Mutating a minibinder against a Thermomicrobium OB domain-containing protein

Target sequence: MVEVRGVVRSVRSRFTFDGRPCLFINFGNYYDGDFYVVIWQEALEELAARKWDEAALRPALNGELVSVTGLLDVHRAGNRVNPQIHYREPGQIVVLRPPQRGGNIVI

Starting binder: VPDDDDEDDADWDEAEAILRVLNSGEFSPEERALMWRALLESSRGFRRLFRRIRRVAEVRIVPP

In silico complex, binder last:
Amino acid sequence: MVEVRGVVRSVRSRFTFDGRPCLFINFGNYYDGDFYVVIWQEALEELAARKWDEAALRPALNGELVSVTGLLDVHRAGNRVNPQIHYREPGQIVVLRPPQRGGNIVI
Amino acid sequence: VPDDDDEDDADWDEAEAILRVLNSGEFSPEERALMWRALLESSRGFRRLFRRIRRVAEVRIVPP
Repeated sequence: MVEVRGVVRSVRSRFTFDGRPCLFINFGNYYDGDFYVVIWQEALEELAARKWDEAALRPALNGELVSVTGLLDVHRAGNRVNPQIHYREPGQIVVLRPPQRGGNIVI
Repeated sequence: VPDDDDEDDADWDEAEAILRVLNSGEFSPEERALMWRALLESSRGFRRLFRRIRRVAEVRIVPP
């Protein structure tokens, strides 16, 4: 179990080869091998049921300091290697905000 | 441009293999925390994985 803390640079919607939706929360540049959080379809559906669809997630995360806790994994495609965490359950993502801005947001 | 980083590929193979074992679900959270710390001291591949994260973020091992 690791905690990764950084500023979210982009939130990107993608589809798997077999047409399943997924979401990437990038802390840097995917093509440079930088760390990201991936959310597969099942977890996306659970988030949407809690009102955390992509339209809510994108403004909540973009440009914000975020803490992610989870199992570290690695994705390899050709010569590209990205460290990653899979989002699977509530509480893994925390937007760190000072009390003056409403305090932390737990996703 | 040819990839001449054969040593790097071995490091990523090592890191990937270690993660597969750690993520297998066969270990307690306490056992994984100890294994993570030991592997950071002994595995170049594992240290390299953490260095890559540290390009854009801070990373720490979470105690159980």

The starting design, a 64-residue minibinder, met the target with three helices and a short strand. Helix 1 lay along target residues Leu71 to Arg76, helix 2 touched target Val2 and Leu72, and helix 3 covered a hydrophobic patch formed by target Val4, Phe35, Leu72 and Pro83. The strand and the following loop paired with the target's N-terminal segment through backbone hydrogen bonds. All structures and effects described here were computed, and none was measured in an experiment. Each step mutated the parent, meaning the best design up to that point.

Step 1. Trp36Tyr, Phe50Tyr, Ile53Gly and Ala57Tyr were made together. Binder Trp36, Phe50 and Ile53 all packed against target Leu72, with Ile53 also covering the rest of the hydrophobic patch, while Ala57 only grazed target Val4, Arg5 and Gly6. The set was predicted to be very harmful and was dropped. No reliable bound arrangement emerged. Removing the Ile53 side chain may have hollowed out the interface, but the mutations could not be separated.

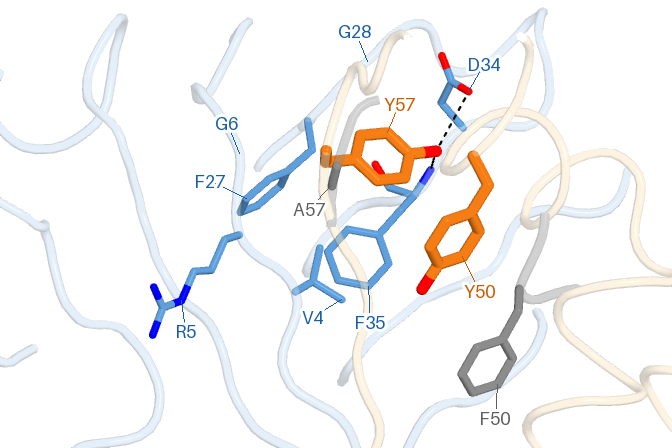
Ala57Tyr and Phe50Tyr near target Val4, Arg5, Gly6, Phe27 and Phe35, with old side chains gray, new ones orange and target residues blue. Throughout, dashed lines are the polar contacts of just the one model drawn; the description keeps to bonds found in a majority of the models.

Step 2. Asp9Phe changed a helix 1 residue at the fringe of target Arg76, and Glu58Gln changed a strand residue whose backbone bonded to target Arg5. The modelled interaction stayed about the same, so the parent was retained. Phe9 found target Asn79, and Gln58 kept the backbone bond, which does not require a particular side chain.

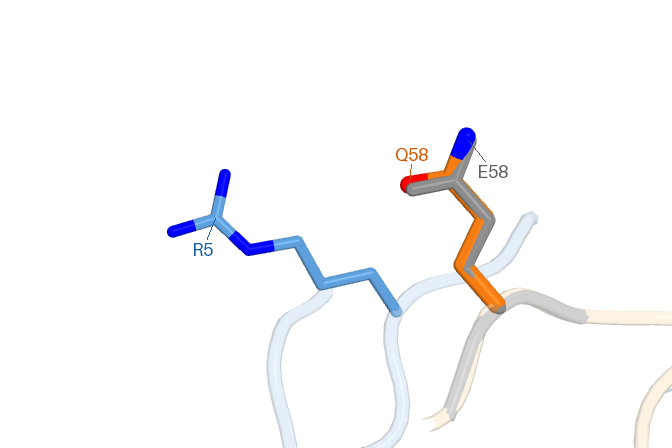
Glu58Gln beside target Arg5.

Step 3. This step combined Leu19Met, Arg52Gly, Ile53Leu and Arg60Leu. Binder Leu19 rested on target Leu72, Asp73 and Val74, and Ile53 sat in the hydrophobic patch. Arg52 packed against target Gly33 and Pro83 and hydrogen-bonded to the Val81 backbone, while Arg60 formed a salt bridge with target Glu3. The modelled interaction weakened, and the set was discarded. Leu53 preserved the contacts of isoleucine, but Met19 lost Asp73, Leu60 lost the salt bridge, and Gly52 traded the arginine's contacts for a backbone bond to target Phe35. The missing arginines were plausible causes.

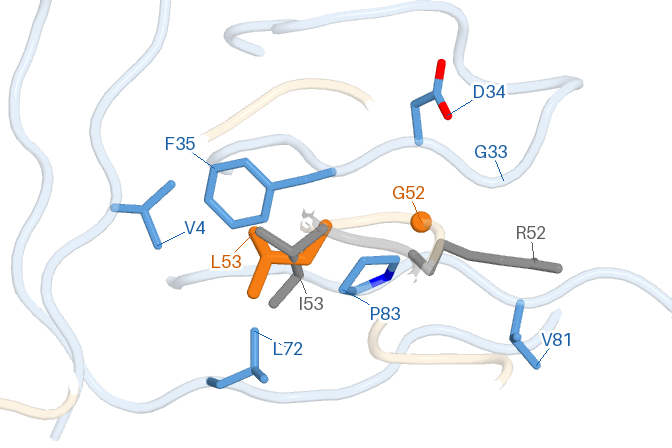
Ile53Leu and Arg52Gly among target Val4, Gly33, Phe35, Leu72, Val81 and Pro83.

Step 4. Arg52Gly was made alone, removing the helix 3 side chain that spanned target Gly33, Val81 and Pro83. It was predicted to be harmful and was not kept. Glycine made only glancing contacts. Arginine probably suited this site because its long stem could lie against the proline while its tip donated a hydrogen bond to the backbone; glycine also tends to destabilize helices.

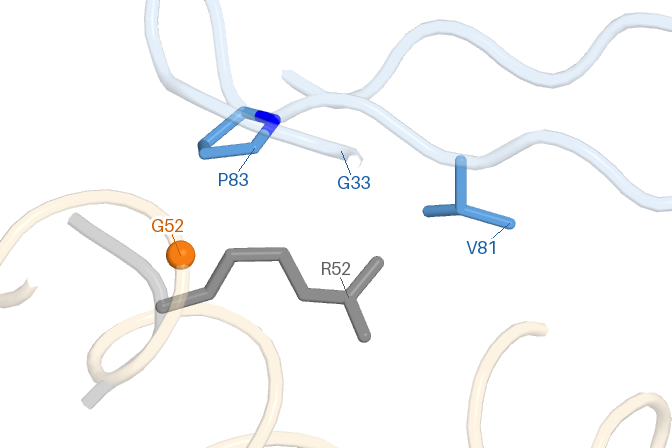
Arg52Gly with target Gly33, Val81 and Pro83.

Step 5. Leu19Val shortened the helix 1 residue lying across target Leu72, Asp73 and Val74. The mutation was predicted to be harmless but brought no gain, and the parent stood. Val19 reached only Asp73, suggesting that the other contacts at this position contributed little.

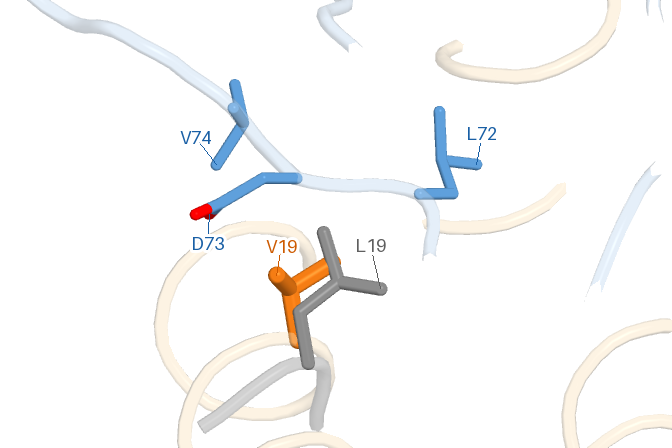
Leu19Val with target Leu72, Asp73 and Val74.

Step 6. Val56Thr introduced a hydroxyl where helix 3 packed against target Phe27 and Asp34. There was little change in the modelled interaction, and valine stayed. Thr56 held those contacts and added target Gly28. Its branched shape, much like valine's, probably explained the tolerance.

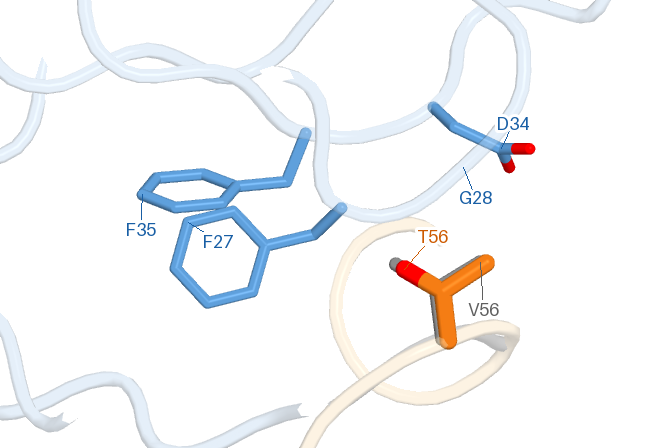
Val56Thr near target Phe27, Gly28, Asp34 and Phe35.

Step 7. Pro64Gln replaced the binder's last residue, which had no consistent contact with the target. The modelled interaction got stronger, and this variant became the parent. Gln64 packed against target Met1, perhaps because a longer, more flexible residue could extend the contact along the target's N-terminus. Binder Val59 also gained target Val2, although it had done so in steps 2 and 6 without benefit.

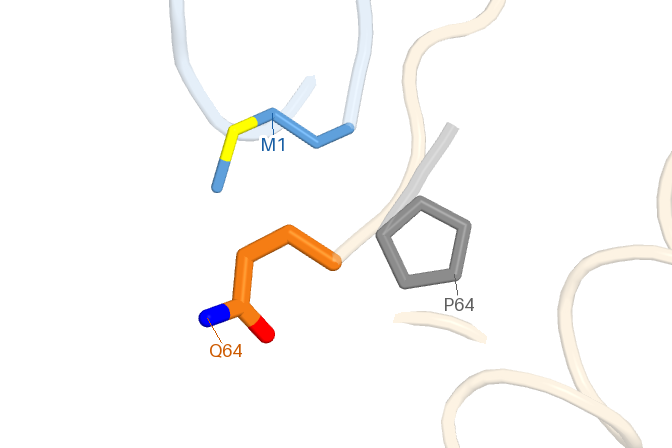
Pro64Gln beside target Met1.

Step 8. Asp13Asn and Arg55Tyr each removed a charge. Binder Asp13 had a salt bridge with target Arg76; Arg55 had one with target Asp34 and also hydrogen-bonded to the backbone of Asp32 and Gly33. The pair was predicted to be harmful and was set aside. Asn13 still hydrogen-bonded to Arg76, whereas Tyr55 only brushed Asp34. Losing the positive charge beside this acidic stretch seemed the likelier cause, though neither mutation was tested alone.

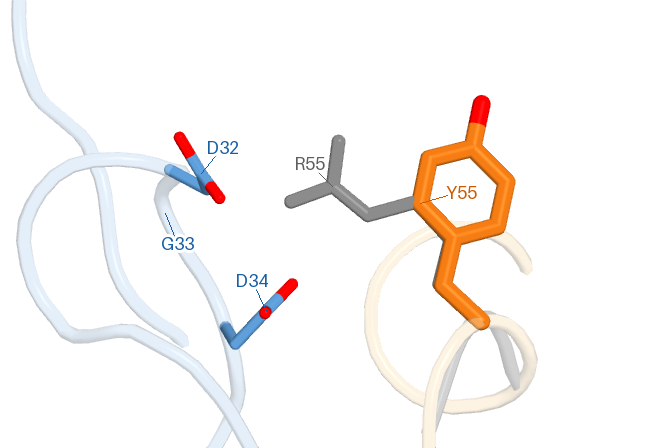
Arg55Tyr with target Asp32, Gly33 and Asp34.

Step 9. Glu16Gln, Arg55Glu, Val59Glu and Ile61Val came next. Binder Glu16 packed against target Val74 and Arg76 and formed a salt bridge with the latter, while Arg55 held target Asp32 to Asp34. Val59 lay on target Val2 and Val4, and Ile61 lightly touched Met1 and Val2. The modelled interaction became far weaker, and the parent was unchanged. The variant had no dependable pose to inspect. Possible causes included a lost salt bridge at 16, an acid facing acids at 55 and a charge against nonpolar residues at 59.

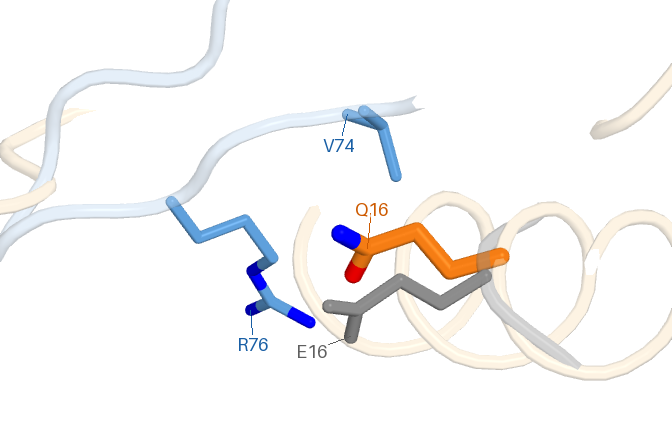
Glu16Gln with target Val74 and Arg76, the variant laid onto the parent's pose.

Step 10. Asp13Glu, Arg32Gln, Leu39Ser and Ile61Leu were combined. Binder Asp13 paired with target Arg76, Ile61 skimmed target Met1 and Val2, and Arg32 and Leu39 in helix 2 made no lasting target contact. The set was predicted to be helpful, and all four mutations entered the parent. Glu13 only grazed Arg76, Gln32 brushed Met1, Ser39 stayed clear of the target, and Leu61 behaved like isoleucine. Binder Leu49 and Phe50 lost target Leu72, and Leu19 lost Val74. The contacts did not explain the gain, but the salt bridge at 13 appeared dispensable.

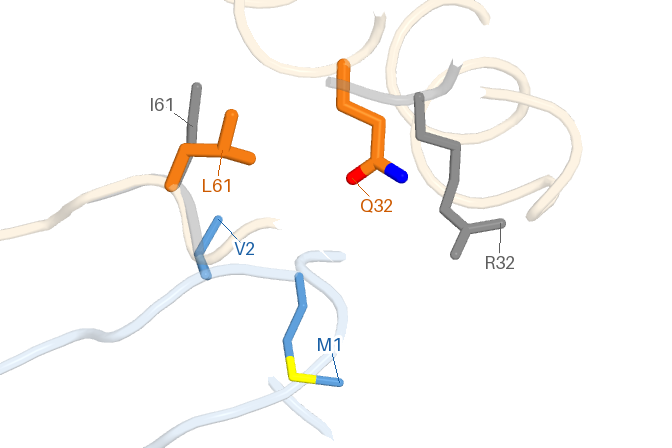
Ile61Leu and Arg32Gln near target Met1 and Val2.

Step 11. Glu16Tyr and Asn23His put rings into helix 1. Binder Glu16 touched target Val74 and paired with Arg76, while Asn23 packed against target Leu71 and bonded to the Leu72 backbone. A weaker modelled interaction resulted, and neither mutation was kept. His23 retained the asparagine's contacts and added target Asp73, but Tyr16 made only faint contact with Val74. This pointed to the lost salt bridge, without isolating it.

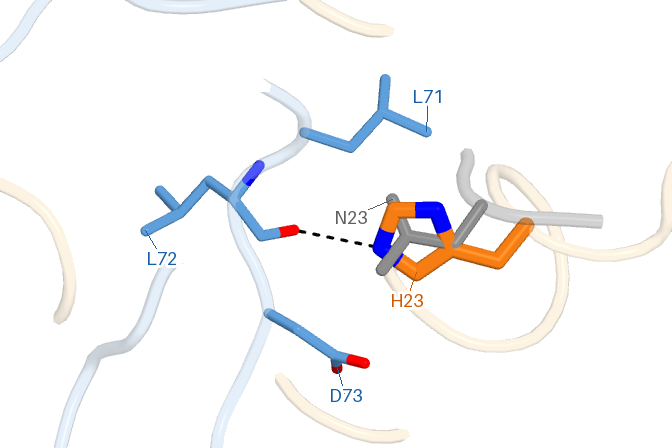
Asn23His with target Leu71, Leu72 and Asp73, the old binder laid onto the new pose.

Step 12. Arg52Leu was paired with Val62Tyr. Binder Arg52 engaged target Gly33, Val81 and Pro83, and Val62 packed against target Met1, Val2 and Glu3 while bonding to the Met1 backbone. The combination was predicted to be harmful, so the parent remained. Leu52 touched only Pro83 and, like glycine earlier, lacked the hydrogen bond to Val81. Tyr62 kept its Met1 contacts but lost Val2 and Glu3. Either mutation could have contributed.

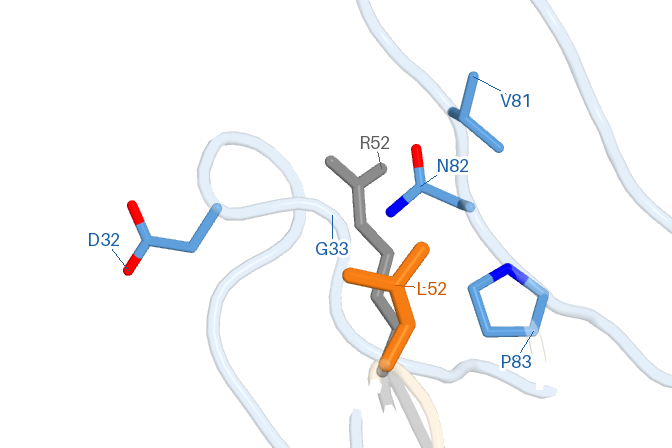
Arg52Leu with target Asp32, Gly33, Val81, Asn82 and Pro83.

Step 13. Glu16Tyr, Leu49Tyr, Ile53Ala and Arg55Thr were applied together. Binder Glu16 and Arg55 formed salt bridges with target Arg76 and Asp34, respectively; Leu49 packed against target Val74 and Pro83, and Ile53 filled the hydrophobic patch. The modelled interaction weakened sharply, and the variant was abandoned. It could not be placed on the target with confidence. As in step 1, a small residue at 53 may have left a cavity, but the lost charges and bulkier Tyr49 were also possible causes.

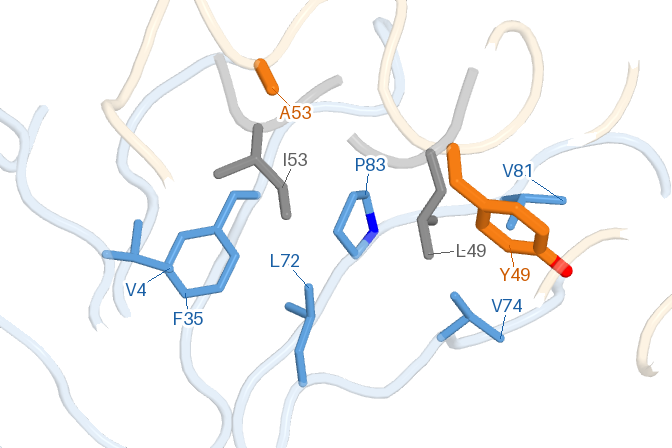
Leu49Tyr and Ile53Ala among target Val4, Phe35, Leu72, Val74, Val81 and Pro83.

Step 14. Asp8Ser altered a loop residue with no stable target contact, and Trp12Val shrank a helix 1 residue lying on target Arg76 and Val81. The pair strengthened the modelled interaction and was carried forward. Val12 reached the same target residues, Ser8 remained out of contact, and binder Arg52 stopped packing against target Gly33. The large ring appeared unnecessary, though the contacts did not reveal why the pair helped.

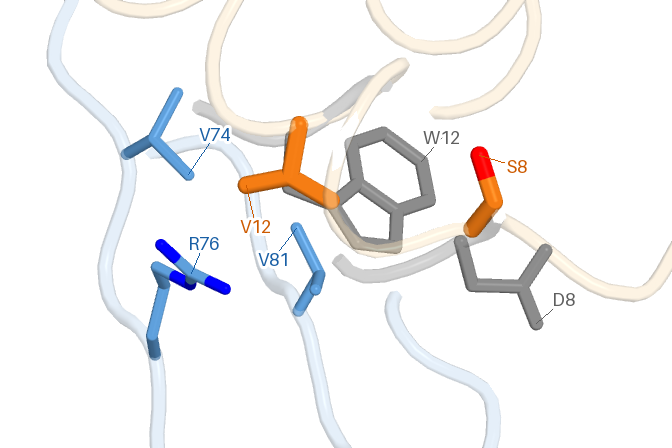
Trp12Val and Asp8Ser with target Val74, Arg76 and Val81.

Step 15. Val62Ala trimmed the side chain that lay over target Met1, Val2 and Glu3. The prediction was that this was harmful, and valine was retained. Ala62 kept the backbone bond and its packing with Met1 and Val2 but lost Glu3, as tyrosine had. A compact, branched side chain probably fitted this surface better than either replacement.

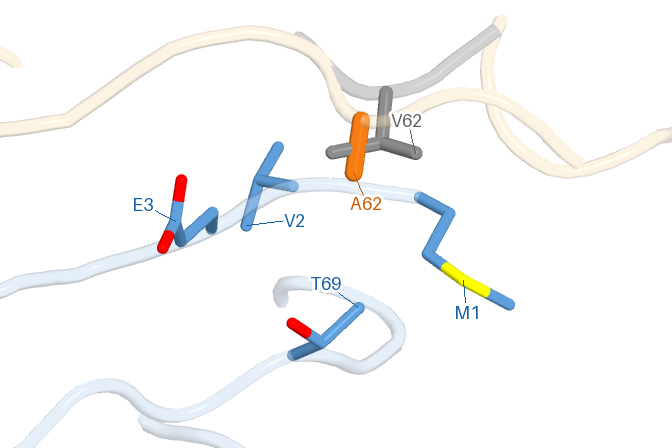
Val62Ala with target Met1, Val2, Glu3 and Thr69.

Step 16. Glu41Arg reversed a charge in helix 2 at a position without regular target contact. The modelled interaction was essentially unchanged, and the mutation was not adopted. Arg41 also stayed away from the target, which probably explained the indifference.

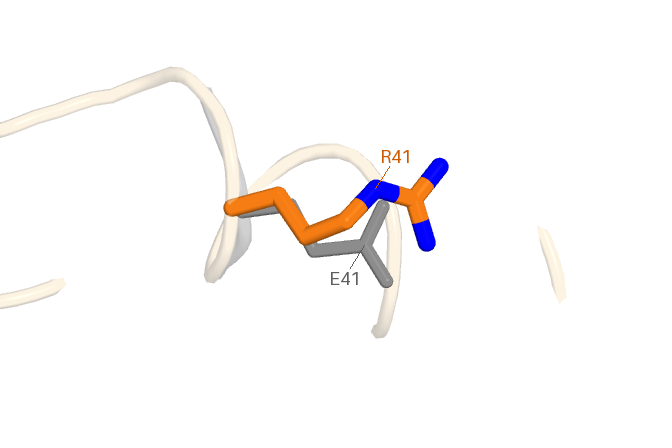
Glu41Arg, with no target residue close enough to be drawn.

The best design came from step 14 and carried Asp8Ser, Trp12Val, Asp13Glu, Arg32Gln, Leu39Ser, Ile61Leu and Pro64Gln. Its modelled interaction was far stronger than that of the starting design, and its interface was predicted with confidence.

Final binder: VPDDDDESDADVEEAEAILRVLNSGEFSPEEQALMWRASLESSRGFRRLFRRIRRVAEVRLVPQ

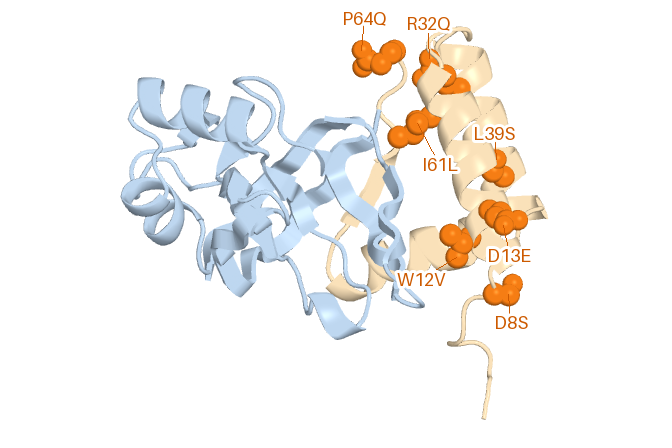
The final complex, with the target pale blue, the binder pale orange and side chains that differ from the start as orange spheres.

For this target, the predictions favored arginine at binder position 52, reaching target Pro83 and the Gly33 and Val81 backbone. They also favored continuous contact along target Met1 to Arg5, with a paired strand, valine at 62 and glutamine at 64. Single mutations supported the choices at 52, 62 and 64. Evidence from combined mutations favored aliphatic residues at 49, 53 and 59, especially a full-sized one at 53 over target Val4, Phe35, Leu72 and Pro83. It also favored complementary charges, with binder Glu16 facing target Arg76, Arg55 facing Asp34 and Arg60 facing Glu3. Binder positions 12, 19, 41 and 56 tolerated the replacements tried. The predictions argued against stripping the side chain at 52 or shrinking the one at 62 and, less directly, against hollowing out 53, putting an acid at 55 or 59, or giving up those three salt bridges.